The target is a sigma-70 family RNA polymerase sigma factor from Streptomycetaceae.

Target sequence: MKETEEPWDTEEFASHRGRPGAVLADGTEPKPVVFDIGSGTAMHETSDWWVYDGEGRAPLATALRGSCSCGWRGTTSHPIDWQQAAAEGPDAYDTSGPHADWEKHITDVESRTVPIPEDVTDLLTQLRSRLDVLADDAPLAALRILTVLEHPLAETAEVATFAAQADGQSWDAIATGLGLTAQDARTRLYRYARRS

Starting minibinder sequence: SRRAKNLASFLQSEYREGLTAPLPELEDVIPEQAEFAASIAEEVANAPEETQEIRELREVAETGQRQVAELVAEYNRRR

Modelled complex:
Amino acid sequence: MKETEEPWDTEEFASHRGRPGAVLADGTEPKPVVFDIGSGTAMHETSDWWVYDGEGRAPLATALRGSCSCGWRGTTSHPIDWQQAAAEGPDAYDTSGPHADWEKHITDVESRTVPIPEDVTDLLTQLRSRLDVLADDAPLAALRILTVLEHPLAETAEVATFAAQADGQSWDAIATGLGLTAQDARTRLYRYARRS
Amino acid sequence: SRRAKNLASFLQSEYREGLTAPLPELEDVIPEQAEFAASIAEEVANAPEETQEIRELREVAETGQRQVAELVAEYNRRR
Repeated sequence: MKETEEPWDTEEFASHRGRPGAVLADGTEPKPVVFDIGSGTAMHETSDWWVYDGEGRAPLATALRGSCSCGWRGTTSHPIDWQQAAAEGPDAYDTSGPHADWEKHITDVESRTVPIPEDVTDLLTQLRSRLDVLADDAPLAALRILTVLEHPLAETAEVATFAAQADGQSWDAIATGLGLTAQDARTRLYRYARRS
Repeated sequence: SRRAKNLASFLQSEYREGLTAPLPELEDVIPEQAEFAASIAEEVANAPEETQEIRELREVAETGQRQVAELVAEYNRRR
């Protein structure tokens, strides 16, 4: 079995991991293919598009679409040329169509986030630039700054989490506002509420 | 205490969201709620003395544990 392809991601919206998703002739998404790693006591799954080639018990995918870990799916189907896929291999096959669709999805994700006040954005940009230089030039200073920030960040995270909850924000609204998947938003806010 | 109130309110909010969540989301909420309640219970168990805050945290942990049981029951009823 070929290793899983690396997902598409961005630094800012790393929670949203994109990939080309297989589409069957009827327009549905195939179930993961389940396989055994040899002993029969552990089962593994894959949804890598190239496994859906109609061989064995695998259904035949006819197209690719953009797919995201948040549940988003592209509306454009990009037909698969299986002869070309076999000749090139899956890691060389051109998936730029689904990828571009996913990039538009990321633009939508960004557009729905809660804006950071401009003066705070400027401070963050400057701080990041200074920390990047310090990490190489004066690593203990960089580490001390990170250490100093731990408690204020944890305290702010806790206060903001409880305040958002008191305001009645739904999980979907929180995830959208932070640019996270619903799962990652949940995990993060549980951690913030515990301070760990 | 304020902390105990905040933790109880957080658990209650997540519990209510979980009861109405689609099955995939409810499946994700259960382990998070369980880990959260267990973390509070561990803090209570490791406390050097029985303060009023520790008594309040114990009640929060016990409520959280009952909420986990209810979420599991709801998951099983719906699947």

All structures and outcomes here are computed predictions, untested by experiment.

The first mutant carries E32L, in the binder's second helix, where the glutamate hydrogen-bonds to target T187 and rests against T187 and Y190. With E32L in place, predicted binding rises, and this mutant becomes the running best. The leucine gives up the hydrogen bond but lies against target R186, T187 and Y190. Covering the nonpolar parts of these side chains is probably worth more than the polar contact.

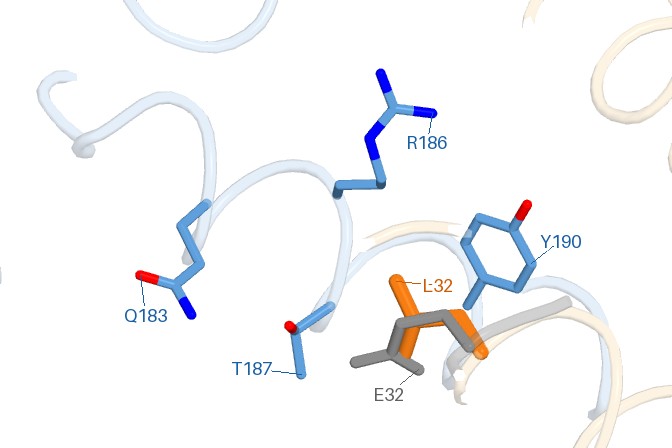
E32L is shown with the old side chain in gray, the new one in orange, and target Q183, R186, T187 and Y190 in blue. The close-ups each come from a single predicted structure, whose polar contacts are dashed; the text goes by what most predictions agree on, which may be fewer bonds.

D28Q lengthens a second-helix residue that only grazes target Q183. The modelled hold on the target is neither appreciably tighter nor looser, so D28 stays. The glutamine meets Q183 and hydrogen-bonds to its backbone, while binder E17 gains a salt bridge to target R186. The contacts do not explain why these additions bring no clear benefit.

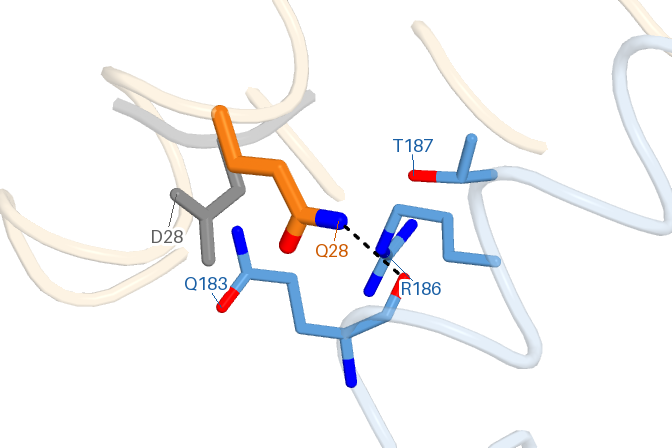
D28Q is shown with target Q183, R186 and T187.

E14Y, in the first helix, replaces a glutamate that touches and hydrogen-bonds to target W171 and Y190 and forms a salt bridge with R186. Judged against the running best, E14Y confers diminished predicted binding and is set aside. The tyrosine touches the same residues and hydrogen-bonds to the R186 backbone, but the original polar contacts vanish, and binder V29 loses touch with R186. A neutral ring seems a poor substitute for a carboxylate among these hydrogen-bond donors.

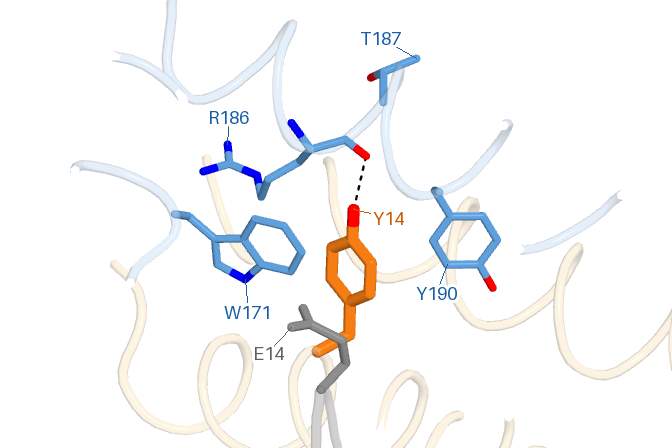
E14Y is shown with target W171, R186, T187 and Y190.

F10S changes a first-helix residue that sits against target F162, Q165, Y190 and A193, with a backbone hydrogen bond to Q165. The predicted outcome is a large loss of affinity, and F10 stays. The mutant cannot be placed reliably on the target, so its contacts are unknown. Serine is probably too small and polar to cover this largely hydrophobic patch.

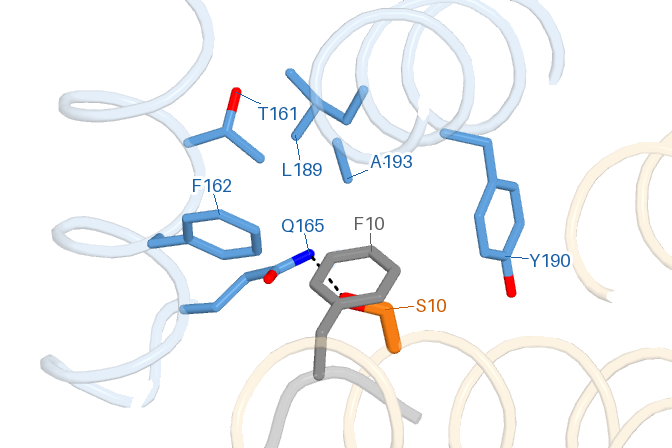
F10S is shown with target T161, F162, Q165, L189, Y190 and A193.

F36I swaps out a second-helix ring that lies against target Y190, A193 and R194. Of the two, the running best and the F36I mutant, the better predicted binder is the running best, by far. No dependable bound arrangement emerges. Isoleucine is still hydrophobic, which suggests a problem of shape: it branches at the beta carbon, right beside the backbone.

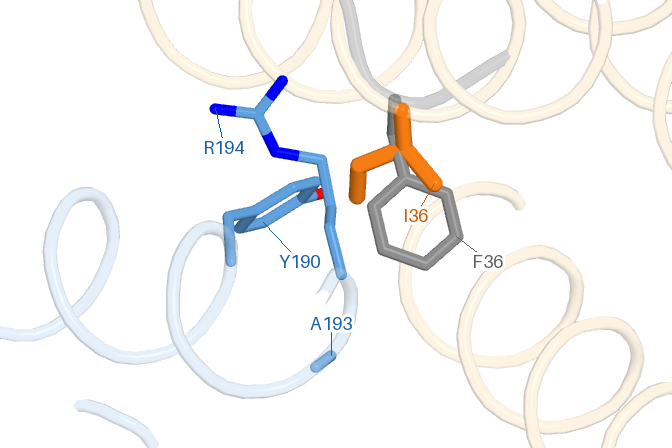
F36I is laid onto the earlier design's pose, beside target Y190, A193 and R194.

D28P puts proline in place of the aspartate that brushes target Q183. With D28P in place, computed binding falls, and the change is dropped. The proline makes no lasting contact with the target, and binder E25 loses both its packing and its salt bridge with target R186. Proline lacks the backbone NH that helices use for hydrogen bonding, so it may distort the turn that positions E25.

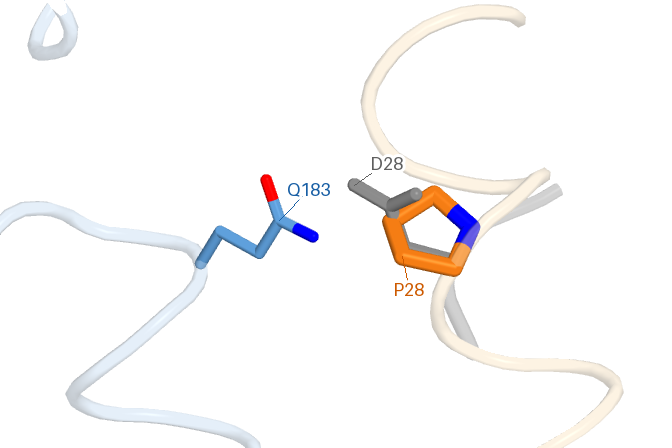
D28P is shown with target Q183.

F36Y adds a hydroxyl to the ring that meets target Y190, A193 and R194. The predicted hold becomes far looser, and the running best stands. The mutant's position on the target is too uncertain for contacts to be read. The hydroxyl may crowd the site, or be buried without a hydrogen-bond partner.

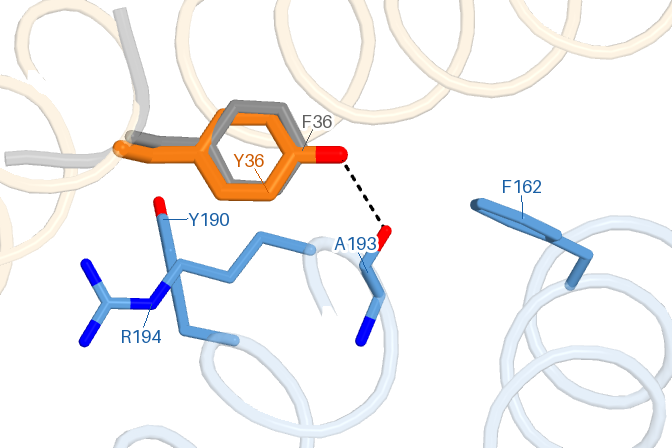
F36Y is shown with target F162, Y190, A193 and R194.

F36W offers a double ring where phenylalanine contacts target Y190, A193 and R194. Judged against the running best, it confers greatly diminished predicted binding and is not kept. Again there is no trustworthy complex to inspect. Taken with the tyrosine result, this suggests little room for anything larger than phenylalanine.

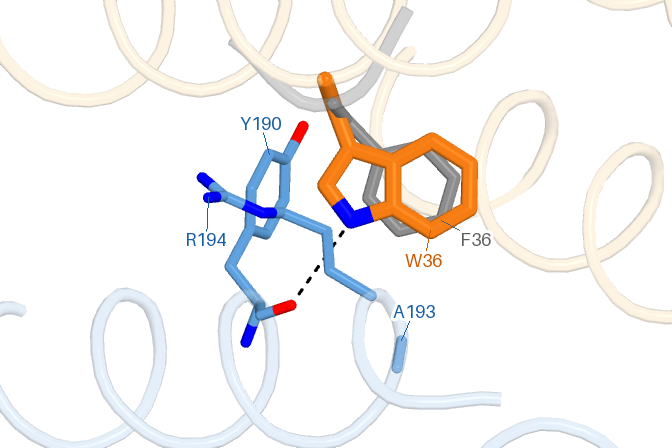
F36W is shown with target Y190, A193 and R194.

N6Y replaces a first-helix asparagine that leans on target F162. The predicted outcome is a steep loss of affinity, so N6 remains. An aromatic partner for F162 sounds reasonable, yet the mutant finds no well-defined placement. The ring may simply be too bulky, though there are no contacts to confirm it.

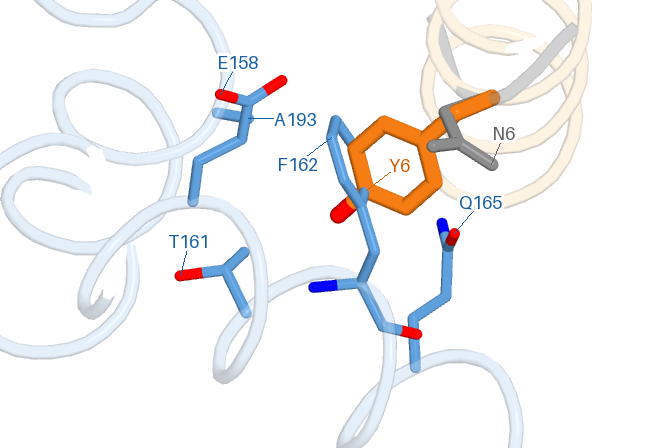
N6Y is laid onto the earlier design's pose, beside target E158, T161, F162, Q165 and A193.

F36L puts a smaller, aliphatic side chain where the ring touches target Y190, A193 and R194. Of the running best and this mutant, the better predicted binder is the mutant, so F36L is carried forward with E32L. Leucine keeps the same neighbours, while in the binder's first helix R3 gains a salt bridge to target E158 and L7 settles against target F162. Leucine branches one carbon farther out than isoleucine and suits a helix better, so it may fill the site while letting the whole binder seat more closely.

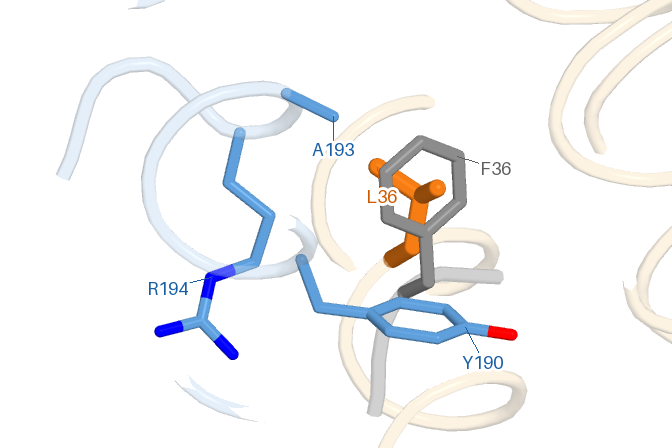
F36L is shown with target Y190, A193 and R194.

L32A trims the leucine spanning target R186, T187 and Y190 to a methyl group. With L32A in place, predicted binding falls, and L32 is retained. Alanine reaches only Y190. This suggests that leucine contributes through the surface it covers, beyond merely removing the original glutamate's charge.

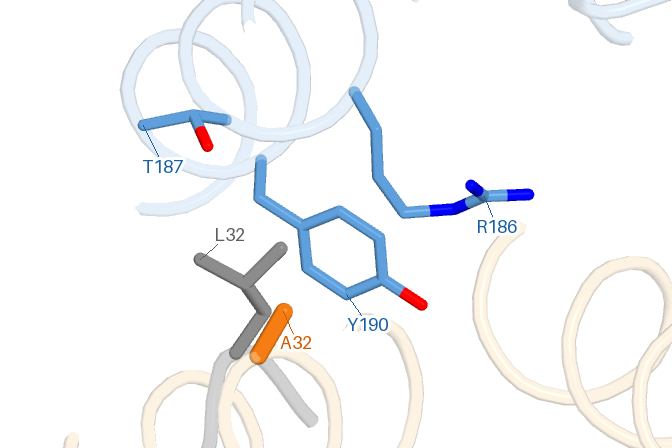
L32A is shown with target R186, T187 and Y190.

D28Q is now made in the design carrying E32L and F36L, where the aspartate rests against target Q183. The modelled hold is tighter, and this mutant becomes the running best. As before, glutamine touches Q183 and hydrogen-bonds to its backbone, but it now also lies against target R186 and hydrogen-bonds to T187. The two D28Q mutants differ only at binder position 36, so leucine there may seat the helix where glutamine can reach these partners. The value of a change can depend on the sequence around it.

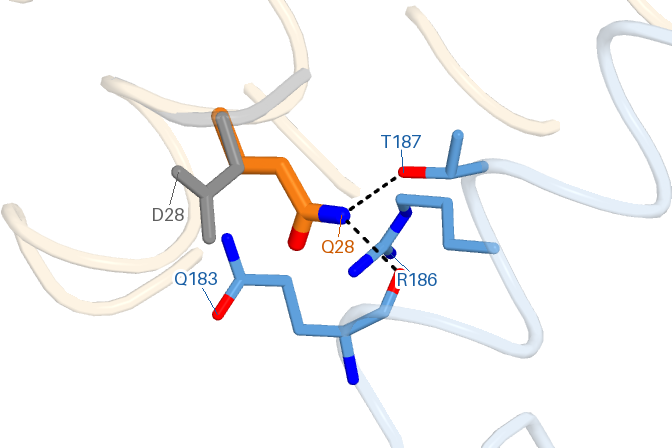
D28Q is shown beside target Q183, R186 and T187.

L36V shortens the side chain that meets target Y190, A193 and R194. Judged against the running best, it confers sharply diminished predicted binding and is discarded. Valine touches only Y190. Binder Q33 trades its hydrogen bond to target Y190 for simple contact, and binder E17 loses its salt bridge to target R186. Valine appears too short, and it shares the beta branching suspected with isoleucine.

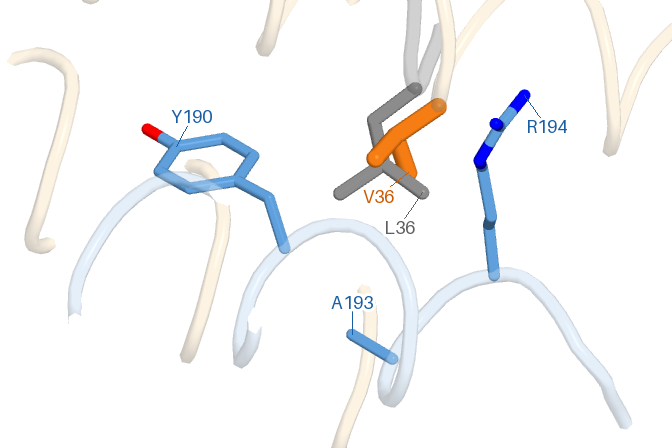
L36V is shown with target Y190, A193 and R194.

E14F replaces the glutamate that hydrogen-bonds to target W171 and Y190 and pairs with R186. The predicted outcome is a large loss of affinity, and E14 stays. Phenylalanine still touches W171 and Y190 but makes none of the polar contacts. Binder E17 leaves target R186 to touch and hydrogen-bond to W171, and binder F10 picks up target L189. As with tyrosine, ring packing apparently cannot repay the loss of the carboxylate.

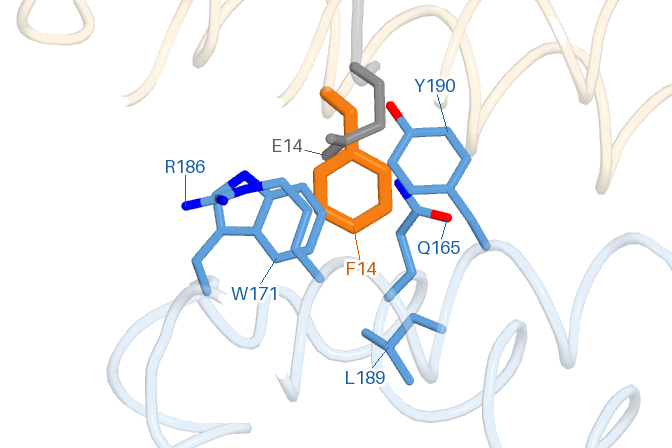
E14F is shown with target Q165, W171, R186, L189 and Y190.

L36E introduces a negative charge where leucine lies against target Y190, A193 and R194. Between this mutant and the running best, the running best is by far the better predicted binder and is kept. The mutant has no convincing docked position. Although R194 could offer a salt bridge, the cost of stripping water from a carboxylate beside Y190 and A193 probably dominates.

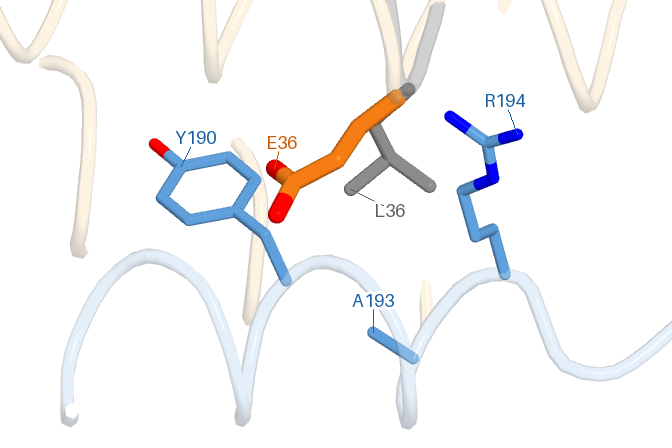
L36E is laid onto the earlier design's pose, beside target Y190, A193 and R194.

F10L changes the residue that now contacts target T161, F162, Q165, Y190 and A193 and makes a backbone hydrogen bond to Q165. With F10L in place, predicted binding falls, so F10 is kept. Leucine reaches only F162 and Q165. Binder S9 gains hydrogen bonding to Q165, but binder Q28 loses target R186 and T187, and binder L36 loses target A193. The full ring seems necessary to span this patch and keep the second helix seated.

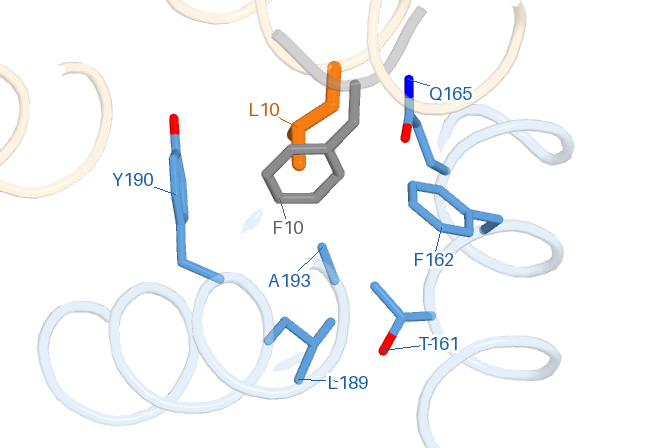
F10L is shown with target T161, F162, Q165, L189, Y190 and A193.

The best design overall carries D28Q, E32L and F36L. It is predicted to bind far better than the start, with a confidently modelled interface.

Final sequence: SRRAKNLASFLQSEYREGLTAPLPELEQVIPLQAELAASIAEEVANAPEETQEIRELREVAETGQRQVAELVAEYNRRR

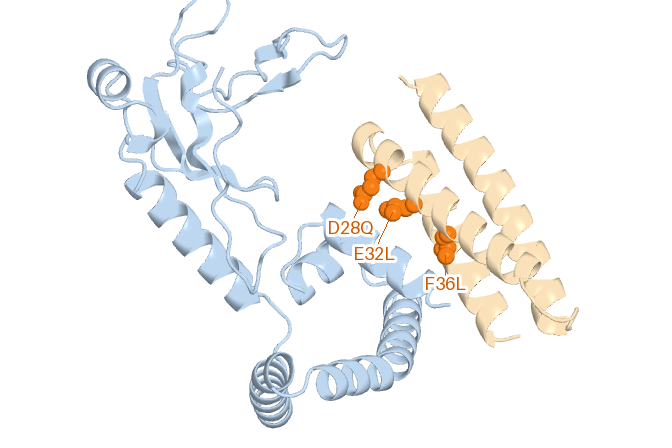
The whole final complex is shown with the target in pale blue, the binder in pale orange, and the side chains changed by D28Q, E32L and F36L as orange spheres.

Against this target, the predictions favor closely fitted hydrophobic side chains around target Y190 and polar partners around target R186. On the binder's first helix, that means phenylalanine at position 10, reaching from target F162 to Y190 and A193, and glutamate at 14, engaging target W171, Y190 and R186. On the second helix, they favor leucine at 32 over target R186, T187 and Y190, and leucine at 36 against Y190, A193 and R194. With those leucines present, glutamine is preferred at 28, where it hydrogen-bonds to target T187 and the Q183 backbone. Salt bridges surround this core, from binder E17 and E25 to target R186, binder E35 to target R194, and binder R3 to target E158, though no mutant tests them directly and R3 also sits near the like charge of target R195.

The predictions disfavor smaller side chains at binder positions 10 and 32, aromatic rings at 14, tyrosine at 6 and proline at 28. Position 36 is especially selective: rings larger than phenylalanine, beta-branched side chains and a negative charge all carry a heavy predicted cost.